Engineer: The target is Killer protein from Gammaproteobacteria: MIKSFKSKKLKQFNSGDTSKVAQAHKKKIEIILNALDTATSINDLDLPGLDLHSYAEYTPTRWSLKVSANYRIFFEWDGANVRNVDYDDPH

The starting nanobody, numbered sequentially along its chain, is: AVQLQASGGGFVQPGGSLRLSCAASGFTKSPAQMGWFRQAPGKEREFVSYITRILKDTYYEDSVKGRFTISRDNSKNTVYLQMNSLRAEDTATYYCAAFLLLTTSIDSAAFDYWGQGTQVTVSS

Predicted structure:
């Protein structure tokens, strides 16, 4: 489950205010946020087209999922939940 | 416990209208996707419509497009199906379903939660 957001835009998006996110990215972001909210293990996020990636050089480990060629959603995994979900795109 | 409670079925003449409701309860989080399936006697269960939680994107089976409208009230965790211009072939038990993971595939509905059906009978 998602426990926190760093991105104000994504926090608002998750609550139903999608106006701060570029139109072209909205469908992919909804897919990603739902996957983050549903996941019970990190491997649940290894989904076709989402390109799950880890950045072990960060503490805690940073993860990402692909929105588009140039934009990714970043997050942290604490063994059960998703935290500090972050994102930025033009709108 | 997770419950999906469907209601609003009934008997109606061809060309009539019905509105189905499905209230979801007991989920720790709102389902990503909610929708309707139907099953006529002797037939396989078939997809009718779904709606997503955030964008409220909708998808309809071709045979109901333009006649049925799905909508969702997230504050009540309830999905609705407005059925207009009903035909005899719409006669079926209608099942509400909730999907935890968004997908474009209608086949993945078999892995998630289901409610009791509500009967819709369209007959002259």

Analyst: Every structure and change in binding described here is a computed prediction rather than a measurement.

Engineer: The first mutant changes the binder's D to T at position 57 and L to F at position 100. D57 in CDR2 sits near the like-charged target E30, and the backbone of L100 in CDR3 hydrogen-bonds to target T38. What happens?

Analyst: Predicted binding is essentially unchanged, so the start remains the parent sequence. T57 has no lasting contact, F100 rests against target T38, and binder R53 loses its backbone hydrogen bond to target E30. Any relief of repulsion may be offset by the lost bonds.

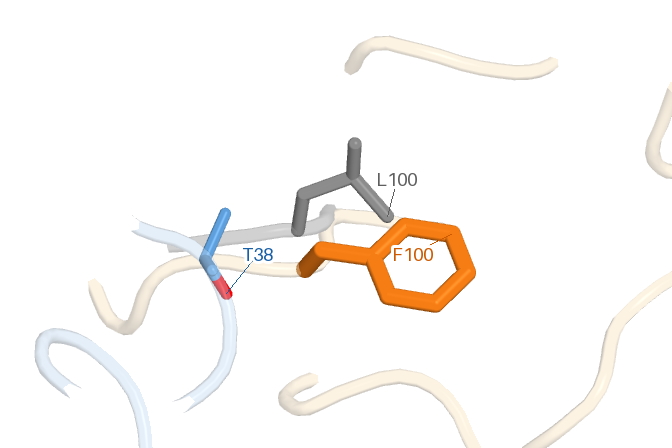
L to F at position 100 is shown beside target T38, with the old side chain gray, the new one orange and the target blue. Each close-up shows one of several predicted models, with close polar atoms joined by dashes; only those that persist from model to model count as bonds in the text.

Engineer: What about T to I at position 52 with L to N at position 101? T52 hydrogen-bonds to target E30, and L101 touches target A35.

Analyst: The pair is predicted to weaken binding greatly, and no reliable bound arrangement emerges. Losing either the hydroxyl or the nonpolar contact could be responsible.

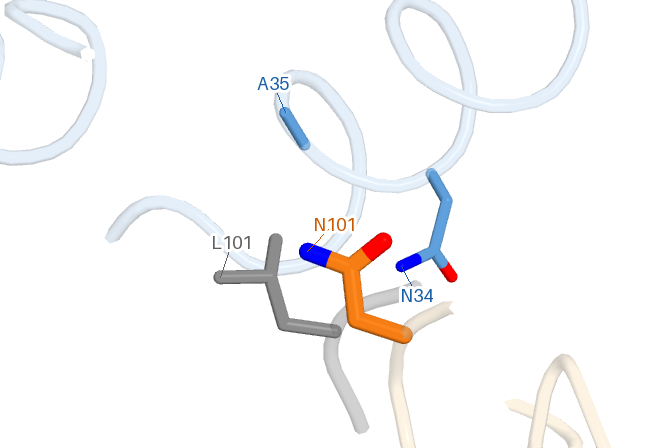
L to N at position 101 is shown with target N34 and A35.

Engineer: Next is R to Y at position 53 with L to H at position 101. R53 hydrogen-bonds to target N14 and, through its backbone, E30, while L101 meets target A35.

Analyst: This is predicted to destabilize the complex. The binder's placement is uncertain, and neither mutation can be singled out.

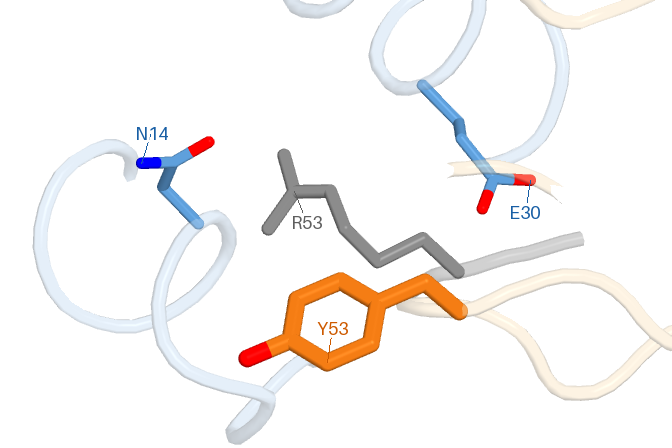
R to Y at position 53 is shown with target N14 and E30.

Engineer: And K to S at position 29, in CDR1? The lysine lies against target M1 and D37.

Analyst: That is predicted to strengthen binding, and the mutant becomes the parent sequence. S29 hydrogen-bonds to both the backbone and side chain of target D37. Binder T28 now touches target M1, I54 reaches target L33, and D57 forms a salt bridge with target K27. The short polar side chain probably lets the loop settle closer.

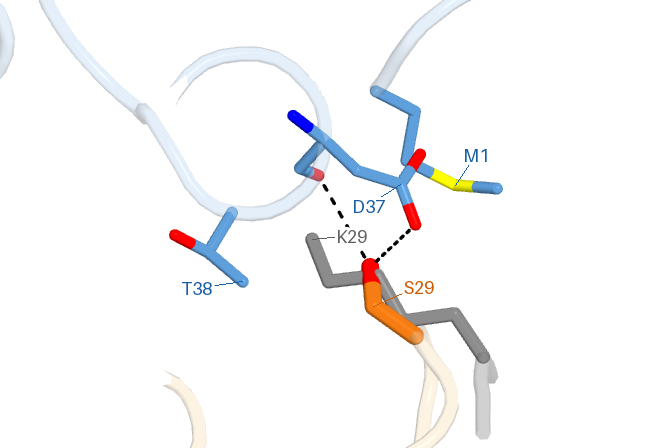
K to S at position 29 is shown with target M1, D37 and T38.

Engineer: How does S to Y at position 29 fare with L to Y at position 101? These replace the residues contacting target D37 and A35.

Analyst: Binding is predicted to weaken sharply. Y29 leans on target D37 and T38 without serine's hydrogen bonds, Y101 only grazes target N34 and T38, and binder I54 leaves target L33. Either ring may be too bulky.

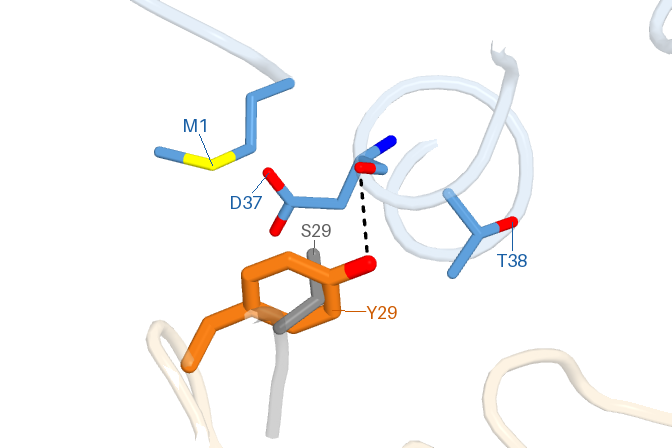
S to Y at position 29 is shown with target M1, D37 and T38.

Engineer: At the same two contacts, what of S to D at position 29 with L to I at position 101?

Analyst: Together they are predicted to destabilize the complex severely, leaving no dependable pose. Aspartate might repel target D37, though isoleucine's different branching could also matter.

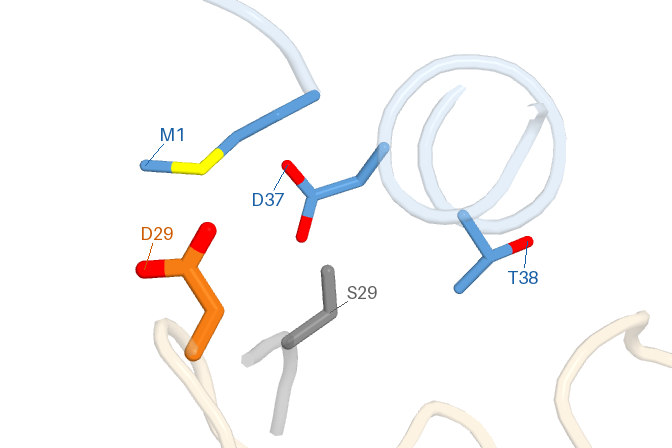
S to D at position 29 is shown with target M1, D37 and T38.

Engineer: Now take S to H at position 29 with L to D at position 55. S29 bonds to target D37. L55 in CDR2 nestles among target F13, T18, K26, K27 and E30, with a backbone hydrogen bond to E30.

Analyst: This mutant is predicted to weaken binding greatly, and its contacts are unresolved. Putting a charge into leucine's snug site is plausibly costly, but the histidine may contribute.

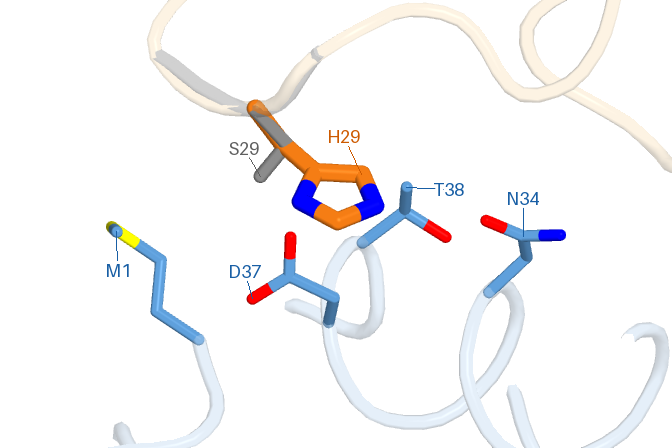
S to H at position 29 is overlaid on the parent's pose near target M1, N34, D37 and T38.

Engineer: What about I to V at position 54 with D to Y at position 57? I54 touches target F13, E30 and L33, and its backbone bonds to E30. D57 pairs with target K27, close to E30.

Analyst: The complex is predicted to be strongly destabilized, with no trustworthy pose. Valine offers less nonpolar surface and tyrosine cannot form the salt bridge, so either could be the cause.

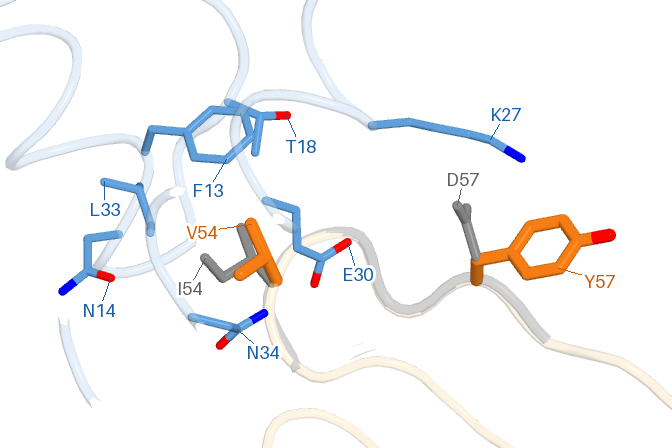
I to V at position 54 and D to Y at position 57 are overlaid on the parent's pose near target F13, K27, E30 and L33.

Engineer: Then comes F to N at position 99, a CDR3 residue with no consistent target contact.

Analyst: It is predicted to stabilize the complex and joins S29 in the parent sequence. N99 also stays off the target, and the salt bridge from binder D57 to target K27 disappears, so the contacts don't explain the gain. An effect on loop shape is possible.

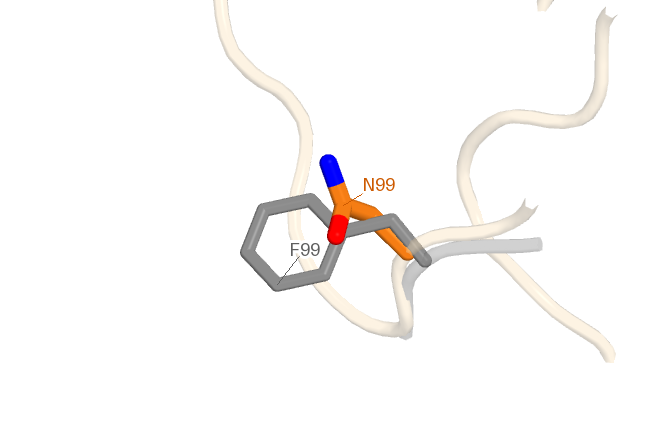
F to N at position 99 is shown, with no target residue close enough to draw.

Engineer: And L to S at position 102? This CDR3 leucine lies against E30 and I31 on a target helix.

Analyst: The mutation is predicted to weaken binding. S102 hydrogen-bonds to target N34, and binder L101 picks up target T38, but these apparently don't repay the lost nonpolar packing.

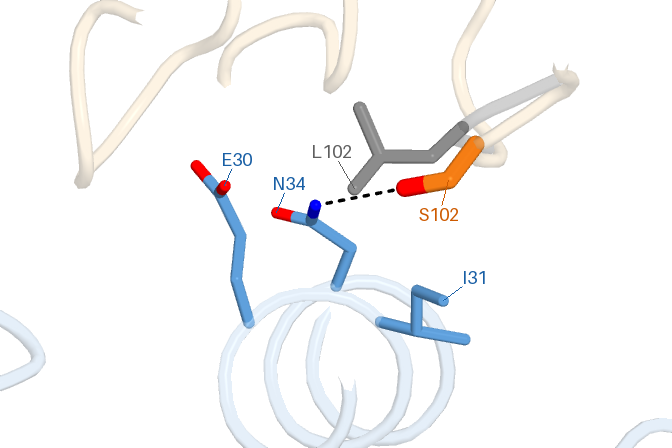
L to S at position 102 is shown with target E30, I31 and N34.

Engineer: What does L to F at position 55 do, where leucine contacts target F13, T18, K26, K27 and E30?

Analyst: It is predicted to destabilize the complex greatly, and the binder cannot be placed reliably. Phenylalanine is also hydrophobic, which suggests that this site selects for size and shape too.

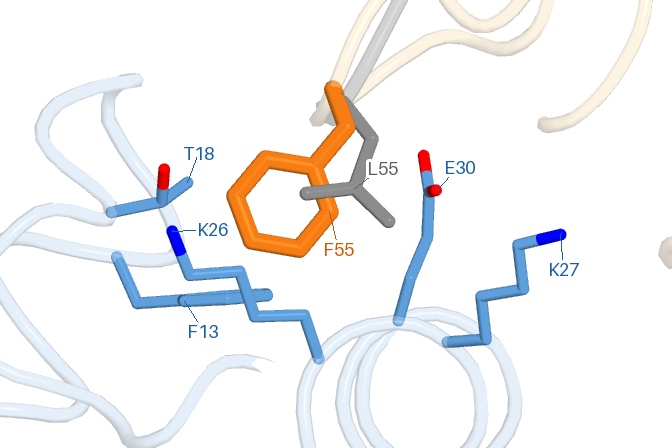
L to F at position 55 is overlaid on the parent's pose among target F13, T18, K26, K27 and E30.

Engineer: Next door is K to G at position 56. The lysine has no regular partner on the target.

Analyst: Binding is predicted to weaken substantially. G56 has no partner either, but binder R53 loses its backbone bond to target E30. Glycine's flexibility may loosen the loop that presents residues 53 to 55.

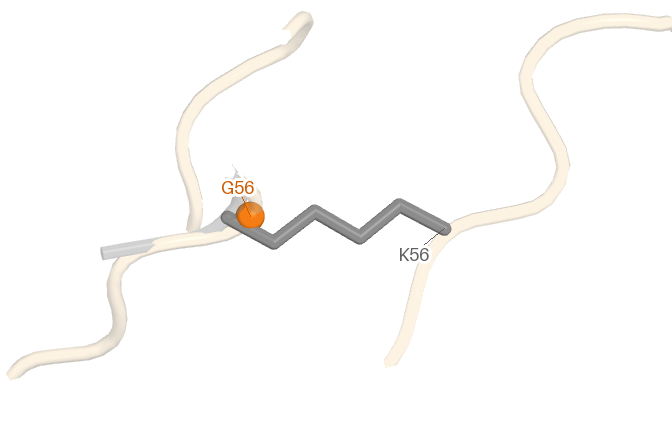
K to G at position 56 is shown, with no target residue close enough to draw.

Engineer: How about L to T at position 55, replacing the leucine between target F13, T18, K26, K27 and E30?

Analyst: That is predicted to destabilize the complex. T55 keeps the backbone bond to target E30 and adds a side-chain one, but touches nothing else. Binder T52 loses its bond to E30, and D57 is no longer near that charge. Threonine seems too small and polar to fill the site.

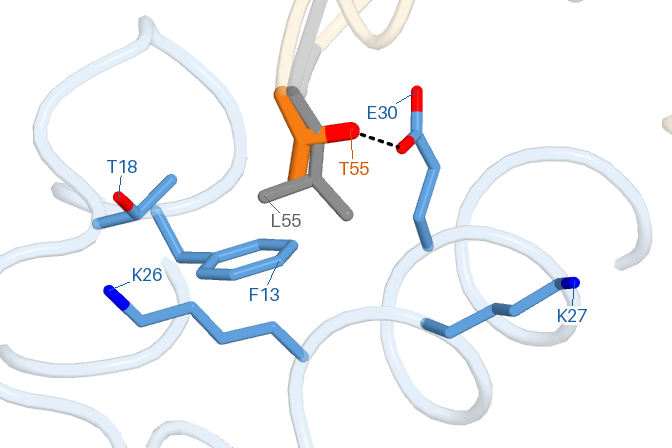
L to T at position 55 is shown with target F13, T18, K26, K27 and E30.

Engineer: Consider Q to L at position 33 in CDR1 with D to A at position 112 in CDR3. Neither original residue holds a target contact.

Analyst: The pair is predicted to strengthen binding, and both enter the parent sequence. Neither new residue engages the target, though binder S29 gains a hydrogen bond to target D37 relative to the preceding parent's model. The benefit may come indirectly through loop positioning, and it can't be assigned to either mutation.

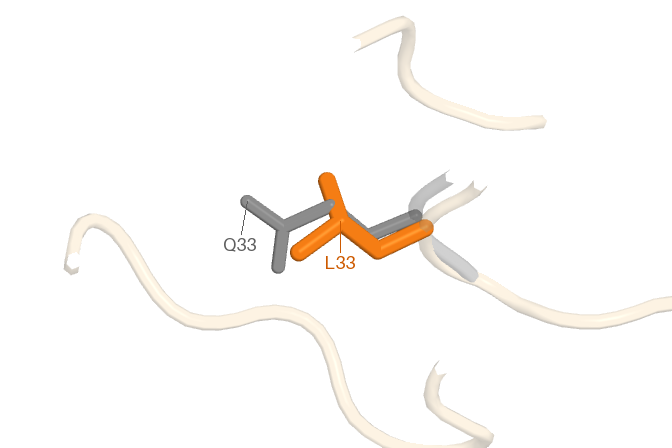
Q to L at position 33 is shown, with no target residue close enough to draw.

Engineer: What of L to E at position 55? The leucine's target neighbors include K26 and K27 as well as F13, T18 and E30.

Analyst: Glutamate is predicted to weaken binding severely, with no clear docking position. Despite the nearby lysines, the site probably rewards nonpolar packing, and target E30 could repel another acid.

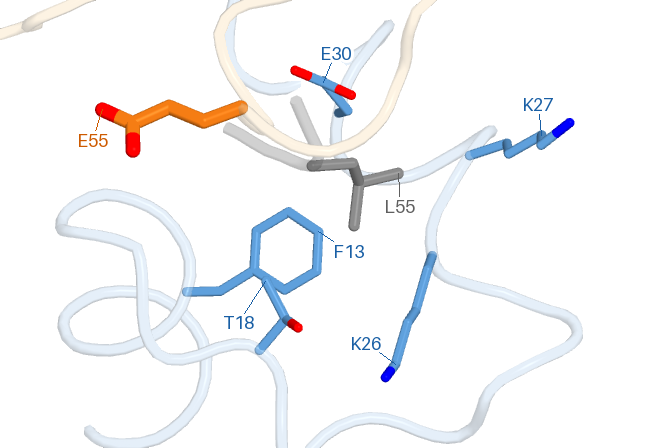
L to E at position 55 is overlaid on the parent's pose among target F13, T18, K26, K27 and E30.

Engineer: And R to D at position 53? In this parent, arginine hydrogen-bonds to target N14 and N34, and its backbone to E30.

Analyst: The change is predicted to destabilize the complex greatly. D53 retains only the backbone bond. Binder L100 and L102 gain backbone bonds to target N34, but S29 loses its bond to target D37's backbone, I54 leaves target L33, and L100 leaves target T38. Aspartate lacks arginine's reach and hydrogen-bond donors, which likely shifts the whole interface.

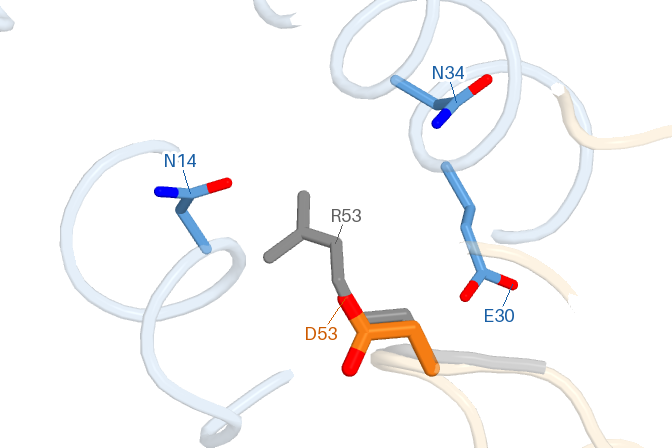
R to D at position 53 is shown with target N14, E30 and N34.

Engineer: What about S to F at position 29 with S to K at position 30? S29 bonds to target D37, while S30 has no persistent contact.

Analyst: They are predicted to weaken binding sharply. F29 lies against target M1, D37 and T38 without hydrogen bonds. Binder L101 reaches target T38, and D57 moves away from target E30. Packing may be a poor substitute for serine's bonds, although K30's role isn't isolated.

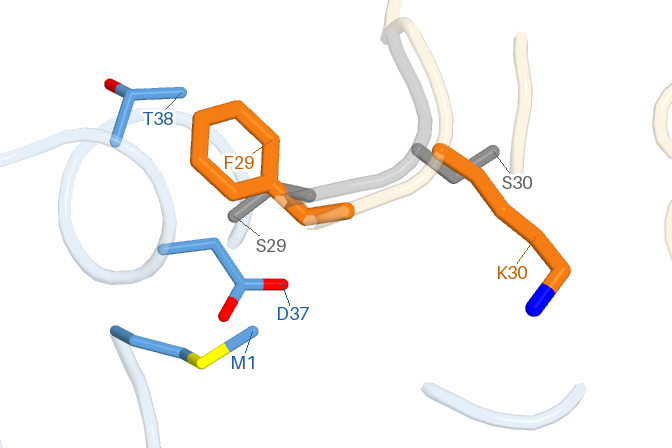
S to F at position 29 and S to K at position 30 are shown with target M1, D37 and T38.

Engineer: And S to R at position 29 alone, again replacing the serine bonded to target D37?

Analyst: The complex is predicted to be destabilized. R29 forms a salt bridge with target D37 and a hydrogen bond to T38, which binder L101 also touches. As with the original lysine, a long positive side chain seems to fit less well than compact serine.

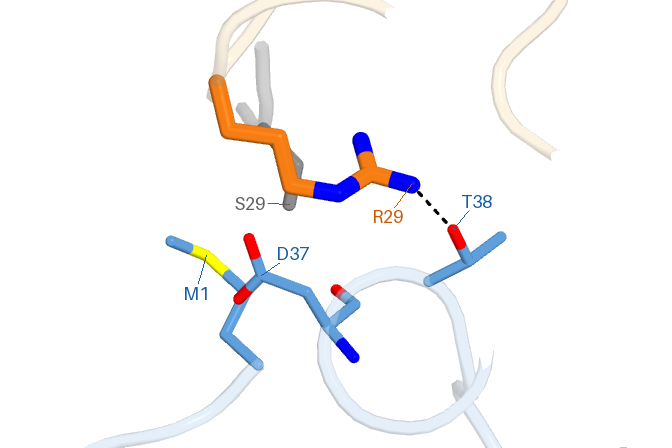
S to R at position 29 is shown with target M1, D37 and T38.

Engineer: How does L to D at position 55 fare with D to Y at position 57? L55 spans target F13, T18, K26, K27 and E30, and D57 sits near E30.

Analyst: This is predicted to weaken binding greatly. D55 hydrogen-bonds to target T18 and keeps the backbone bond to E30, but puts its charge beside that glutamate. Y57 finds no stable partner, and binder S29 and R53 lose bonds to target D37 and N14, respectively. Losing leucine is a likely contributor, given the single mutants there.

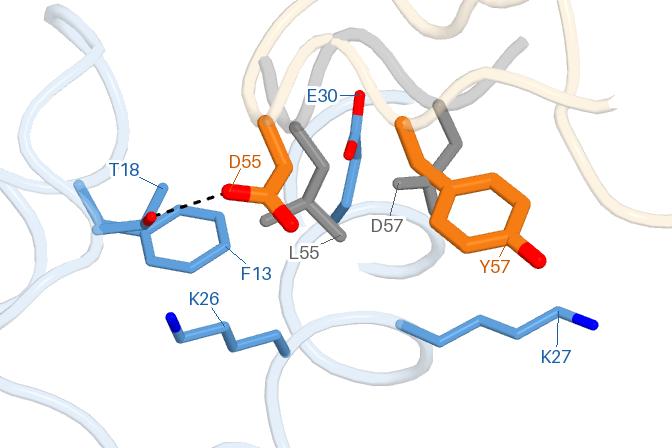
L to D at position 55 and D to Y at position 57 are shown with target F13, T18, K26, K27 and E30.

Engineer: Which sequence ranks best overall?

Analyst: The one combining K to S at position 29, Q to L at position 33, F to N at position 99 and D to A at position 112. Together these are predicted to strengthen binding greatly over the start, with a confidently modelled interface: AVQLQASGGGFVQPGGSLRLSCAASGFTSSPALMGWFRQAPGKEREFVSYITRILKDTYYEDSVKGRFTISRDNSKNTVYLQMNSLRAEDTATYYCAANLLLTTSIDSAAFAYWGQGTQVTVSS

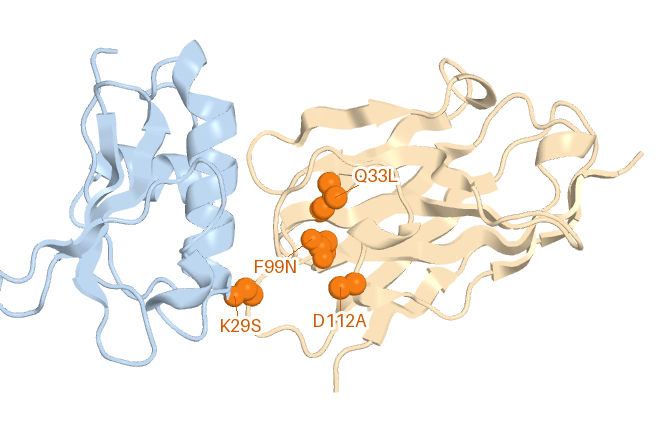
The final complex shows the target in pale blue and the binder in pale orange, with side chains that differ from the start as orange spheres.

Engineer: So what does this target want from a binder?

Analyst: The predictions favor a CDR2 built around target E30, which takes hydrogen bonds from T52 and the backbone of binder residues 53 to 55. Position 53 suits a long donor, arginine, reaching target N14 and N34. Nonpolar I54 covers target F13 and L33, and position 55 prefers leucine to aromatic, small polar or acidic replacements.

In CDR1, they favor a small, neutral serine at position 29 bonding to target D37. In CDR3, leucines 100 to 102 cover target T38, A35, E30 and I31, with the clearest support for a nonpolar side chain at 102. Residues off the interface also count, as N99 and the pairing of L33 with A112 are preferred. The changes the predictions advise against are long or bulky side chains at 29, acids at 53 or 55, and glycine at 56.